# Nanobody replacements against a PTS IIB subunit

The target is the lactose/cellobiose-specific IIB subunit of a PTS system from Atopobiaceae.

Target sequence: MKKIDLFCSAGMSTSMLANKMQEVADAHGIQVKVEAFSSTAIDFQVEHDTPDCILLGPQVRFSFDDVNAKYGAKIPVGVIESADYGNLNGERVLKMAISLIKRGSTA

Starting nanobody, numbered sequentially: QVQLVESGGGLVQAGGSLRLSCAASGFISSDNFTHWYRQAPGKEREWVAAIYLGNGATHYADSVKGRFTISRDNAKNTVYLQMNSLKPEDTAVYYCNVDSSLSLNPEGDYWGQGTQVTVSS

This is the structural model for those sequences.
């Protein structure tokens, strides 16, 4: 079971996208767990419940360089495109996350 | 700092219509949703609809699909909720909300004071 963590707002916005991604994964038998967190929780989650992929929402895209420098050697980090976030395109975001996990596992 | 102010609530007969407004003072990034929630007496707050400020994409709870329409006017910094075919079950205080990744509030960063909608049978 791979763990995909989304970080952006703590409210309903990011949870809606995570739910859409989980629905797509479940429909295709993909063994992932997708969860949403506040961007303030990145360090805590990595330290206490380490994900296989970190996805940053558009509100915090400016943090990519810092997050990737800190964790990117061990955990692939991606930025969710604004249109995918707004459209709640769970399929596109899930495909991006899976691609990142596969590249990390082959490196 | 952002303040949100709801307006447009009132008393309406079942089958009627109302349009709620959520006017924002201050800057809200286009990377945010604006949400509508509602809370009836004795019930938990319920999510109703959302609009993404970046591209105008809209999303609705099943209980309001086909009856409610969320929209925006970026020039007026205002989001609307058009409520048609109102039912007594829609009676609630309606709140607008904007989430923020910089908020310590677990339910989001900015909330309005609410506007009462009462639907008589």
């Amino acid at each position: 079971m791979k763990k995909i963590d989304l970080f952006c707002s703590a409210g309903m916005s990011t949870s809606m996208l995570a739910n859409k991604m989980q629905e797509v994964a479940d429909a295709h038998g993909i063994q992932v767990k997708v969860e949403a967190f506040s961007s303030t929780a990145i360090d805590f989650q990595v330290e206490h419940d380490t994900p296989d992929c970190i996805l940053l929402g558009p509100q915090v895209r400016f943090s990519f360089d810092d997050v990737n420098a800190k964790y990117g050697a061990k955990i692939p980090v991606g930025v969710i495109e604004s249109a995918d976030y707004g459209n709640l395109n769970g399929e596109r975001v899930l495909k991006m996350a899976i691609s990142l996990i596969k590249r990390g596992s082959t490196a | 700092q952002v303040q949100l102010v709801e307006s447009g609530g009132g008393l309406v007969q079942a089958g009627g219509s109302l349009r709620l407004s959520c006017a924002a003072s201050g800057f809200i990034s286009s990377d945010n949703f604006t949400h509508w929630y509602r809370q009836a007496p004795g019930k938990e707050r319920e999510w109703v609809a959302a609009i993404y400020l970046g591209n105008g994409a809209t999303h609705y709870a099943d209980s309001v699909k086909g009856r409610f329409t969320i929209s925006r006017d970026n020039a007026k910094n205002t989001v609307y909720l058009q409520m048609n075919s109102l039912k007594p079950e829609d009676t609630a205080v309606y709140y607008c909300n904007v989430d923020s990744s910089l908020s310590l509030n677990p339910e989001g960063d900015y909330w309005g004071q609410g506007t009462q909608v009462t639907v008589s049978s």

All structures and binding effects here come from computation rather than experiment.

## 1. D31→S/S101→G

This mutant is predicted to weaken binding relative to the starting design. In CDR1, D31 forms a salt bridge with target R61, hydrogen-bonds to S82 and rests against P58 and Q59. After the replacements the binder shifts, leaving S31 and CDR3's G101 grazing the target around K95. Binder F33, H35 and D99 also lose packing.

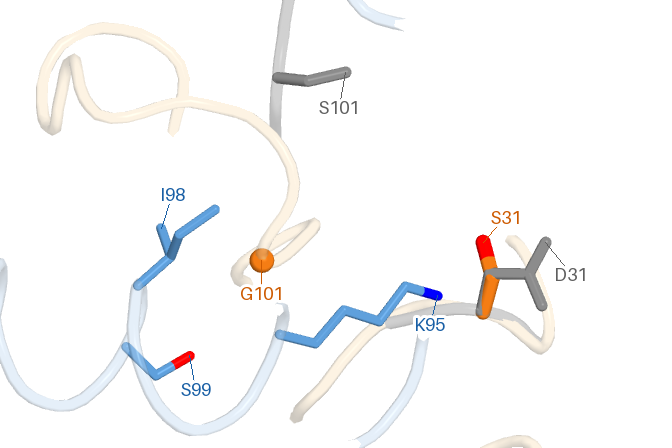
D31→S/S101→G near target K95, I98 and S99, with the old binder overlaid on the new pose (old side chains gray, new orange, target blue). These views use one predicted model apiece and draw its polar contacts as dashes; the text follows the consensus of the predictions, so the two can differ.

## 2. D31→E/Y52→W

Predicted binding weakens with this pair. In CDR2, Y52 lies against target Y85 and G86 and hydrogen-bonds to S82. Both replacements keep their chemical class but add bulk, which may crowd this patch, although the mutant has no reliable pose to confirm it.

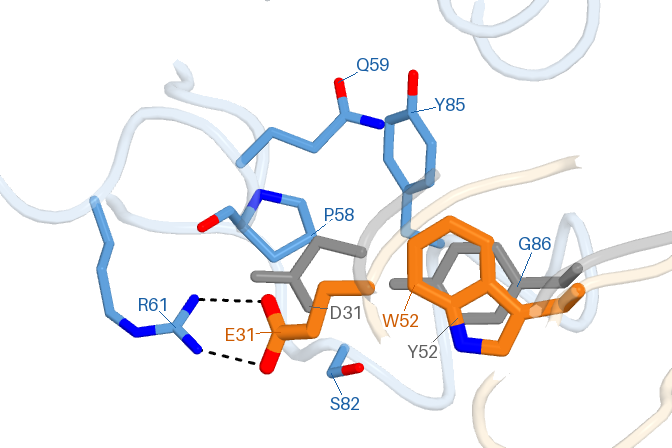
D31→E/Y52→W beside target P58, Q59, R61, S82 and Y85.

## 3. Y52→S/D99→A

These replacements are predicted to weaken binding sharply. CDR3's D99 hydrogen-bonds to the backbone of target M12 and S13, an arrangement well suited to a carboxylate. Alanine cannot supply those bonds, and serine removes the ring at binder position 52. Either loss could matter, and the binder's placement becomes uncertain.

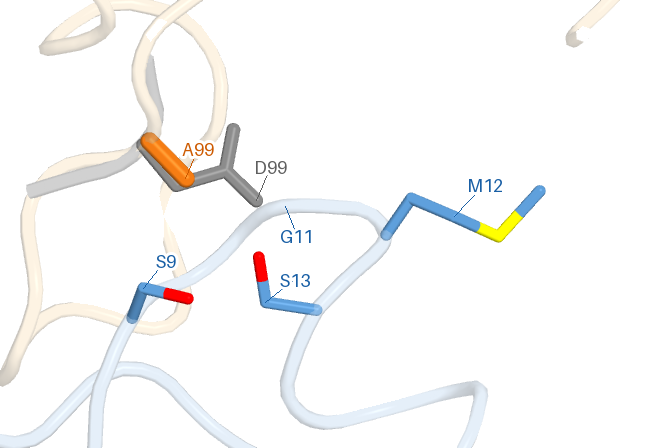
D99→A overlaid on the earlier pose, with target S9, G11, M12 and S13.

## 4. Y52→L/D99→G/S100→I

Much weaker binding is predicted for this mutant. It gives up the same ring and carboxylate, while adding a branched side chain where S100 only brushes target S9 and Q59. No dependable complex emerges, and the three effects cannot be separated.

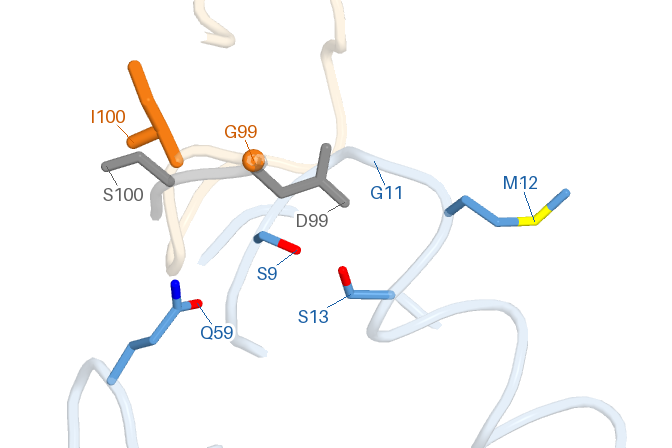
D99→G/S100→I overlaid on the earlier pose, near target S9, M12, S13 and Q59.

## 5. H35→Y/N55→W

Modelled binding weakens greatly. In the current lead, CDR1's H35 sits against target M12 and hydrogen-bonds to S13, while CDR2's N55 hydrogen-bonds to target N87. Larger aromatics may not fit these polar contacts, though the mutant's geometry is unresolved.

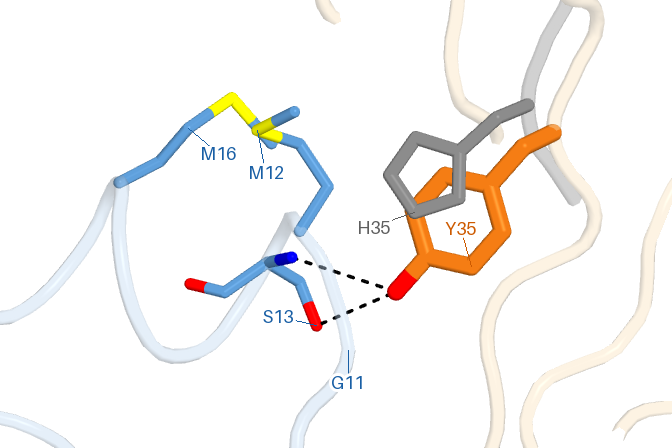
H35→Y beside target G11, M12, S13 and M16.

## 6. D99→L/P106→G

This pair is expected to weaken binding. Leucine resembles aspartate in shape, but its side chain cannot accept hydrogen bonds from target M12 and S13. Binder P106 has no persistent contact, though glycine could loosen CDR3. The mutant cannot be placed with confidence.

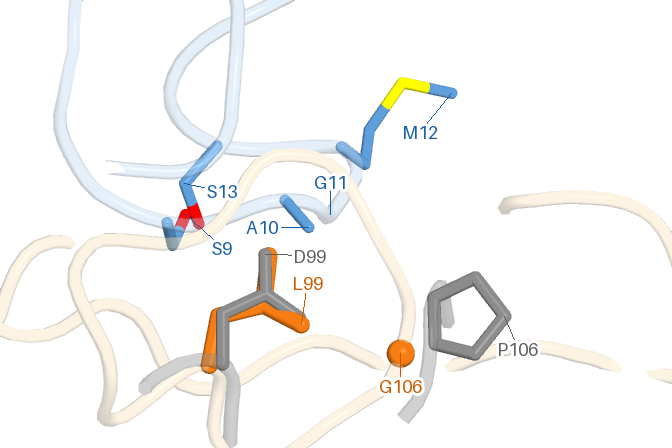
D99→L/P106→G overlaid on the earlier pose, along target S9 to S13.

## 7. D31→N/D99→E

Predicted binding is essentially unchanged, so the current lead stays. Binder N31 keeps the contacts with target P58, Q59 and S82 but lacks the salt bridge. E99 still bonds to the backbone of target M12 and S13, suggesting that either carboxylate can serve. Binder N32 and H35 lose hydrogen bonds, with no evident net cost.

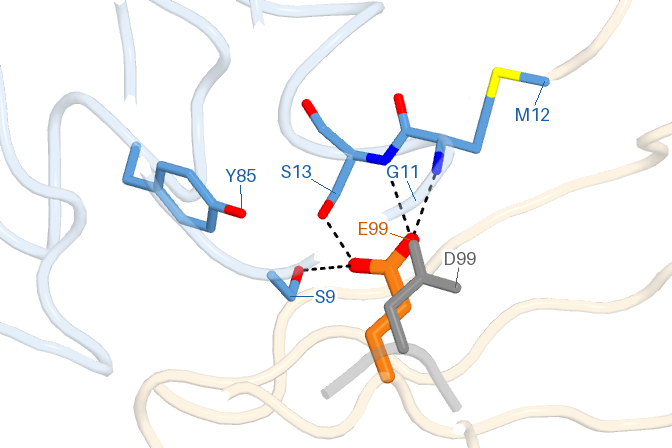
D99→E with target S9, G11, M12, S13 and Y85.

## 8. D99→S/S101→N

The prediction here is weaker binding. Binder S99 only skims target A10 to S13, apparently too short to reproduce the aspartate's hydrogen bonds. N101 gains packing against target S9, as does framework Y37 against target M12, but these seem insufficient. Binder D31 also loses its bond to target S82.

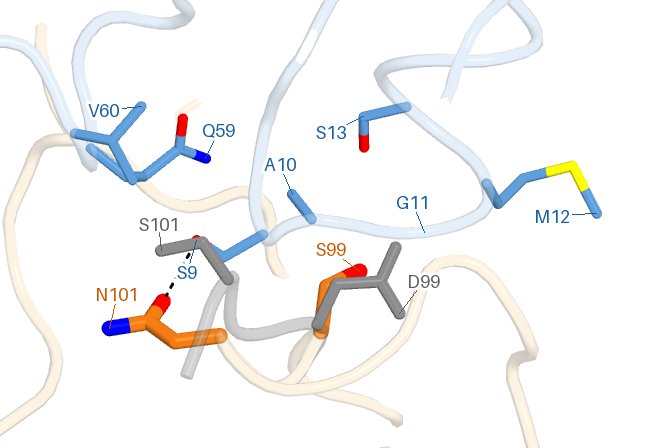
D99→S/S101→N near target S9 to S13, Q59 and V60.

## 9. D31→V/N32→T/Y52→G

Together these are predicted to weaken binding severely. Valine cannot make D31's polar contacts, threonine may miss N32's hydrogen bond to target Q59, and glycine leaves no side chain to cover target Y85 and G86. Without a trustworthy pose, these explanations remain inferences.

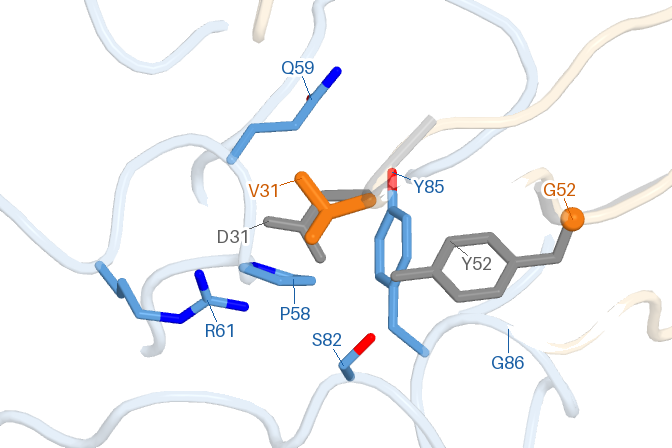
D31→V/Y52→G overlaid on the earlier pose, with target Q59, R61, S82 and Y85.

## 10. Y52→N/H59→T

This CDR2 mutant shows a large drop in computed binding. H59 hydrogen-bonds to the backbone of target G86 and leans on N87 and L88, next to the patch under binder Y52. Two smaller polar residues probably cover this stretch poorly, and no clear binding mode is found.

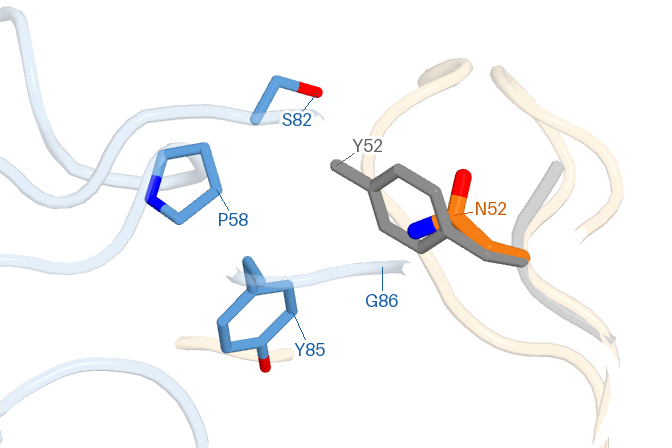
Y52→N overlaid on the earlier pose, with target P58, S82, Y85 and G86.

## 11. S100→G/L102→P

This CDR3 mutant is predicted to strengthen binding greatly and becomes the current lead. P102 packs against target V60, whereas L102 has no lasting contact, and G100 only grazes the target. Glycine's freedom and proline's rigidity may together favor a better-fitting loop. Framework Y37 gains contact with target M12, while binder F33 leaves target M16 and binder Y52 loses its hydrogen bond to target S82.

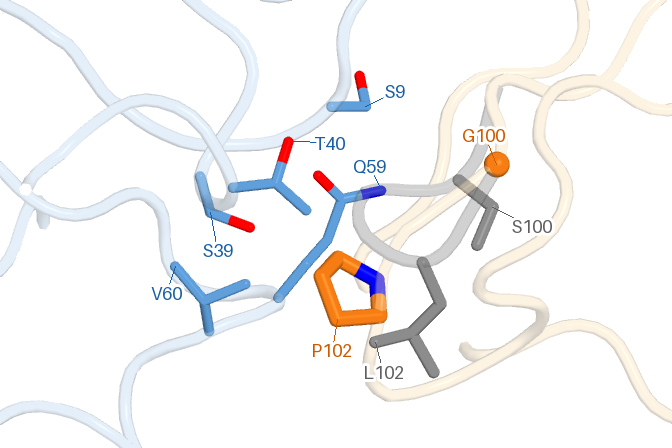
S100→G/L102→P near target S9, S39, T40, Q59 and V60.

## 12. Y52→F/D109→G

Predicted binding strengthens, and both replacements carry forward. F52 keeps the packing against target Y85 and G86, and the hydroxyl it lacks already has no target partner in the current lead. In CDR3, G109 drops D109's faint contact with target G11. The contacts do not explain the gain.

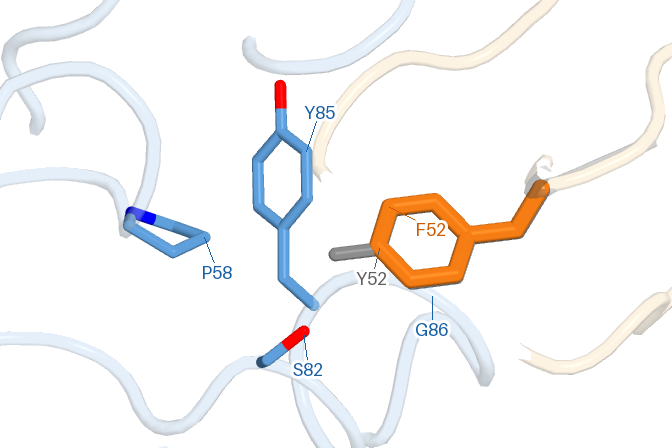
Y52→F beside target P58, S82, Y85 and G86.

## 13. G100→A/L104→K

Computed binding holds level, and the mutant is not adopted. Alanine, like glycine, just brushes target S9, so a methyl group appears to fit. Neither leucine nor lysine at CDR3 position 104 engages the target consistently.

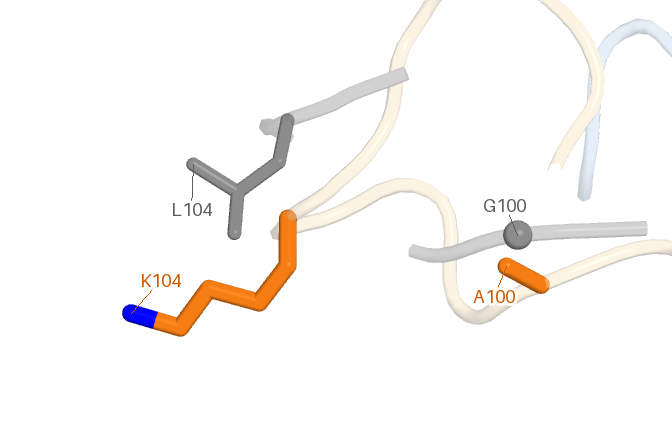
G100→A/L104→K, with no target residue close enough to draw.

## 14. F52→R/G100→F

These replacements are predicted to weaken binding drastically. Arginine puts a flexible, charged chain where F52's ring meets target Y85 and G86, and phenylalanine may overcrowd CDR3 near target S9. Either could account for the lack of a well-defined pose.

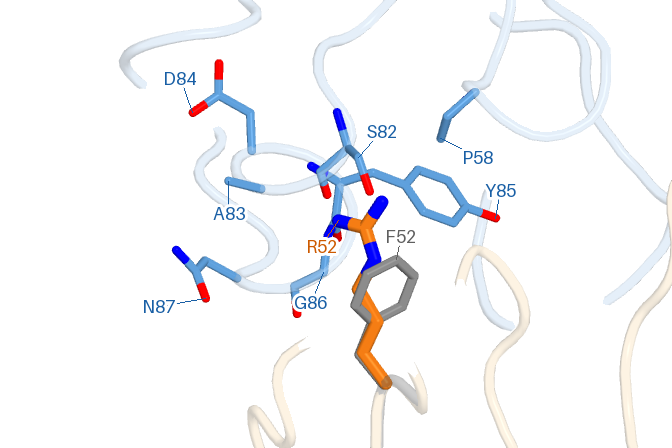
F52→R overlaid on the earlier pose, with target P58 and S82 to N87.

## 15. S103→K/G108→R

No appreciable change in binding is predicted, and the current lead stands. S103 lightly touches target T40, and G108 skims target A10 and G11. Neither basic replacement finds a stable partner, so these CDR3 side chains may face solvent.

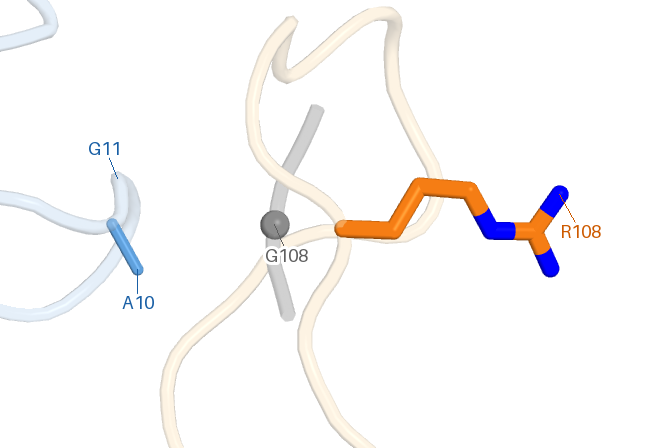
G108→R near target A10 and G11.

## 16. G100→A/S101→A/P106→S

This mutant is predicted to strengthen binding and takes over as the current lead. Unlike S101, A101 nestles against target C8 and Q59, and its backbone hydrogen-bonds to Q59. Binder D99 gains hydrogen bonds to target S9 and M12, while binder P102 leaves target V60. A100 remains peripheral and S106 has no regular contact, making A101 a plausible contributor, though no mutant isolates it.

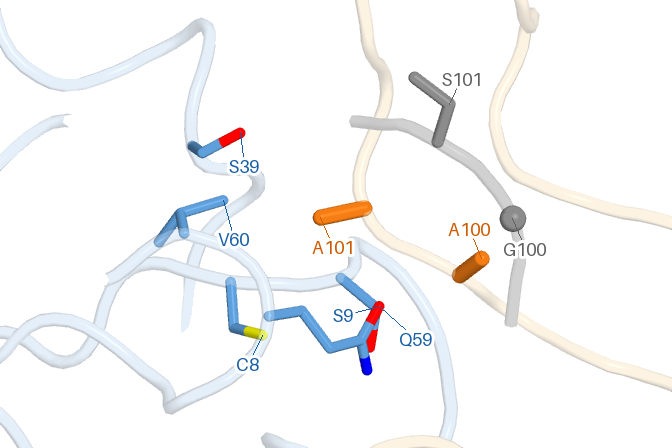
G100→A/S101→A with target C8, S9, S39, Q59 and V60.

## The resulting design

Mutant 16 is the best overall, with far stronger predicted binding than the start and a confidently modelled interface. It carries Y52→F/S100→A/S101→A/L102→P/P106→S/D109→G.

Final sequence: QVQLVESGGGLVQAGGSLRLSCAASGFISSDNFTHWYRQAPGKEREWVAAIFLGNGATHYADSVKGRFTISRDNAKNTVYLQMNSLKPEDTAVYYCNVDAAPSLNSEGGYWGQGTQVTVSS

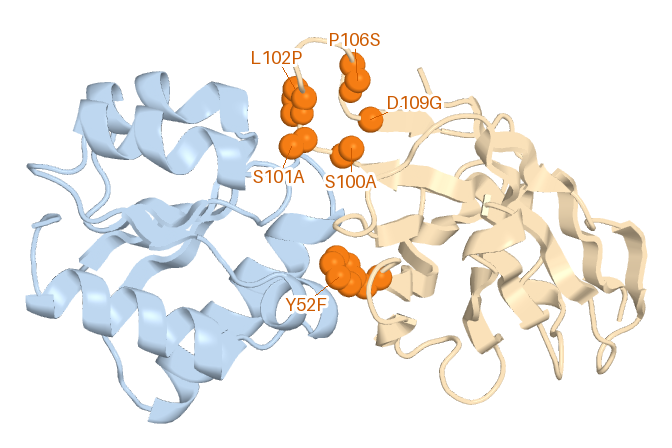
The final complex, with the target pale blue, the binder pale orange and side chains that differ from the start as orange spheres.

## What this target wants

The predictions favor a carboxylate at binder position 99, facing the backbone of target M12 and S13, and phenylalanine or tyrosine at 52, against target Y85 and G86. Aspartate or asparagine at 31 reaches target S82, and the salt bridge appears dispensable. In CDR3, they favor glycine or alanine at 100, alanine at 101 and proline at 102, which ends up against target T40.

Retained binder residues complete the interface. F33, H35, Y37 and W47 offer rings to target M12, S13 and M16, while binder N32, N55 and H59 supply hydrogen bonds.

Because every mutant combines replacements, the cautions are inferences. The predictions argue against removing the acid at 99, putting tryptophan or a nonaromatic residue at 52, adding bulk at 100, or enlarging 35 and 55 together.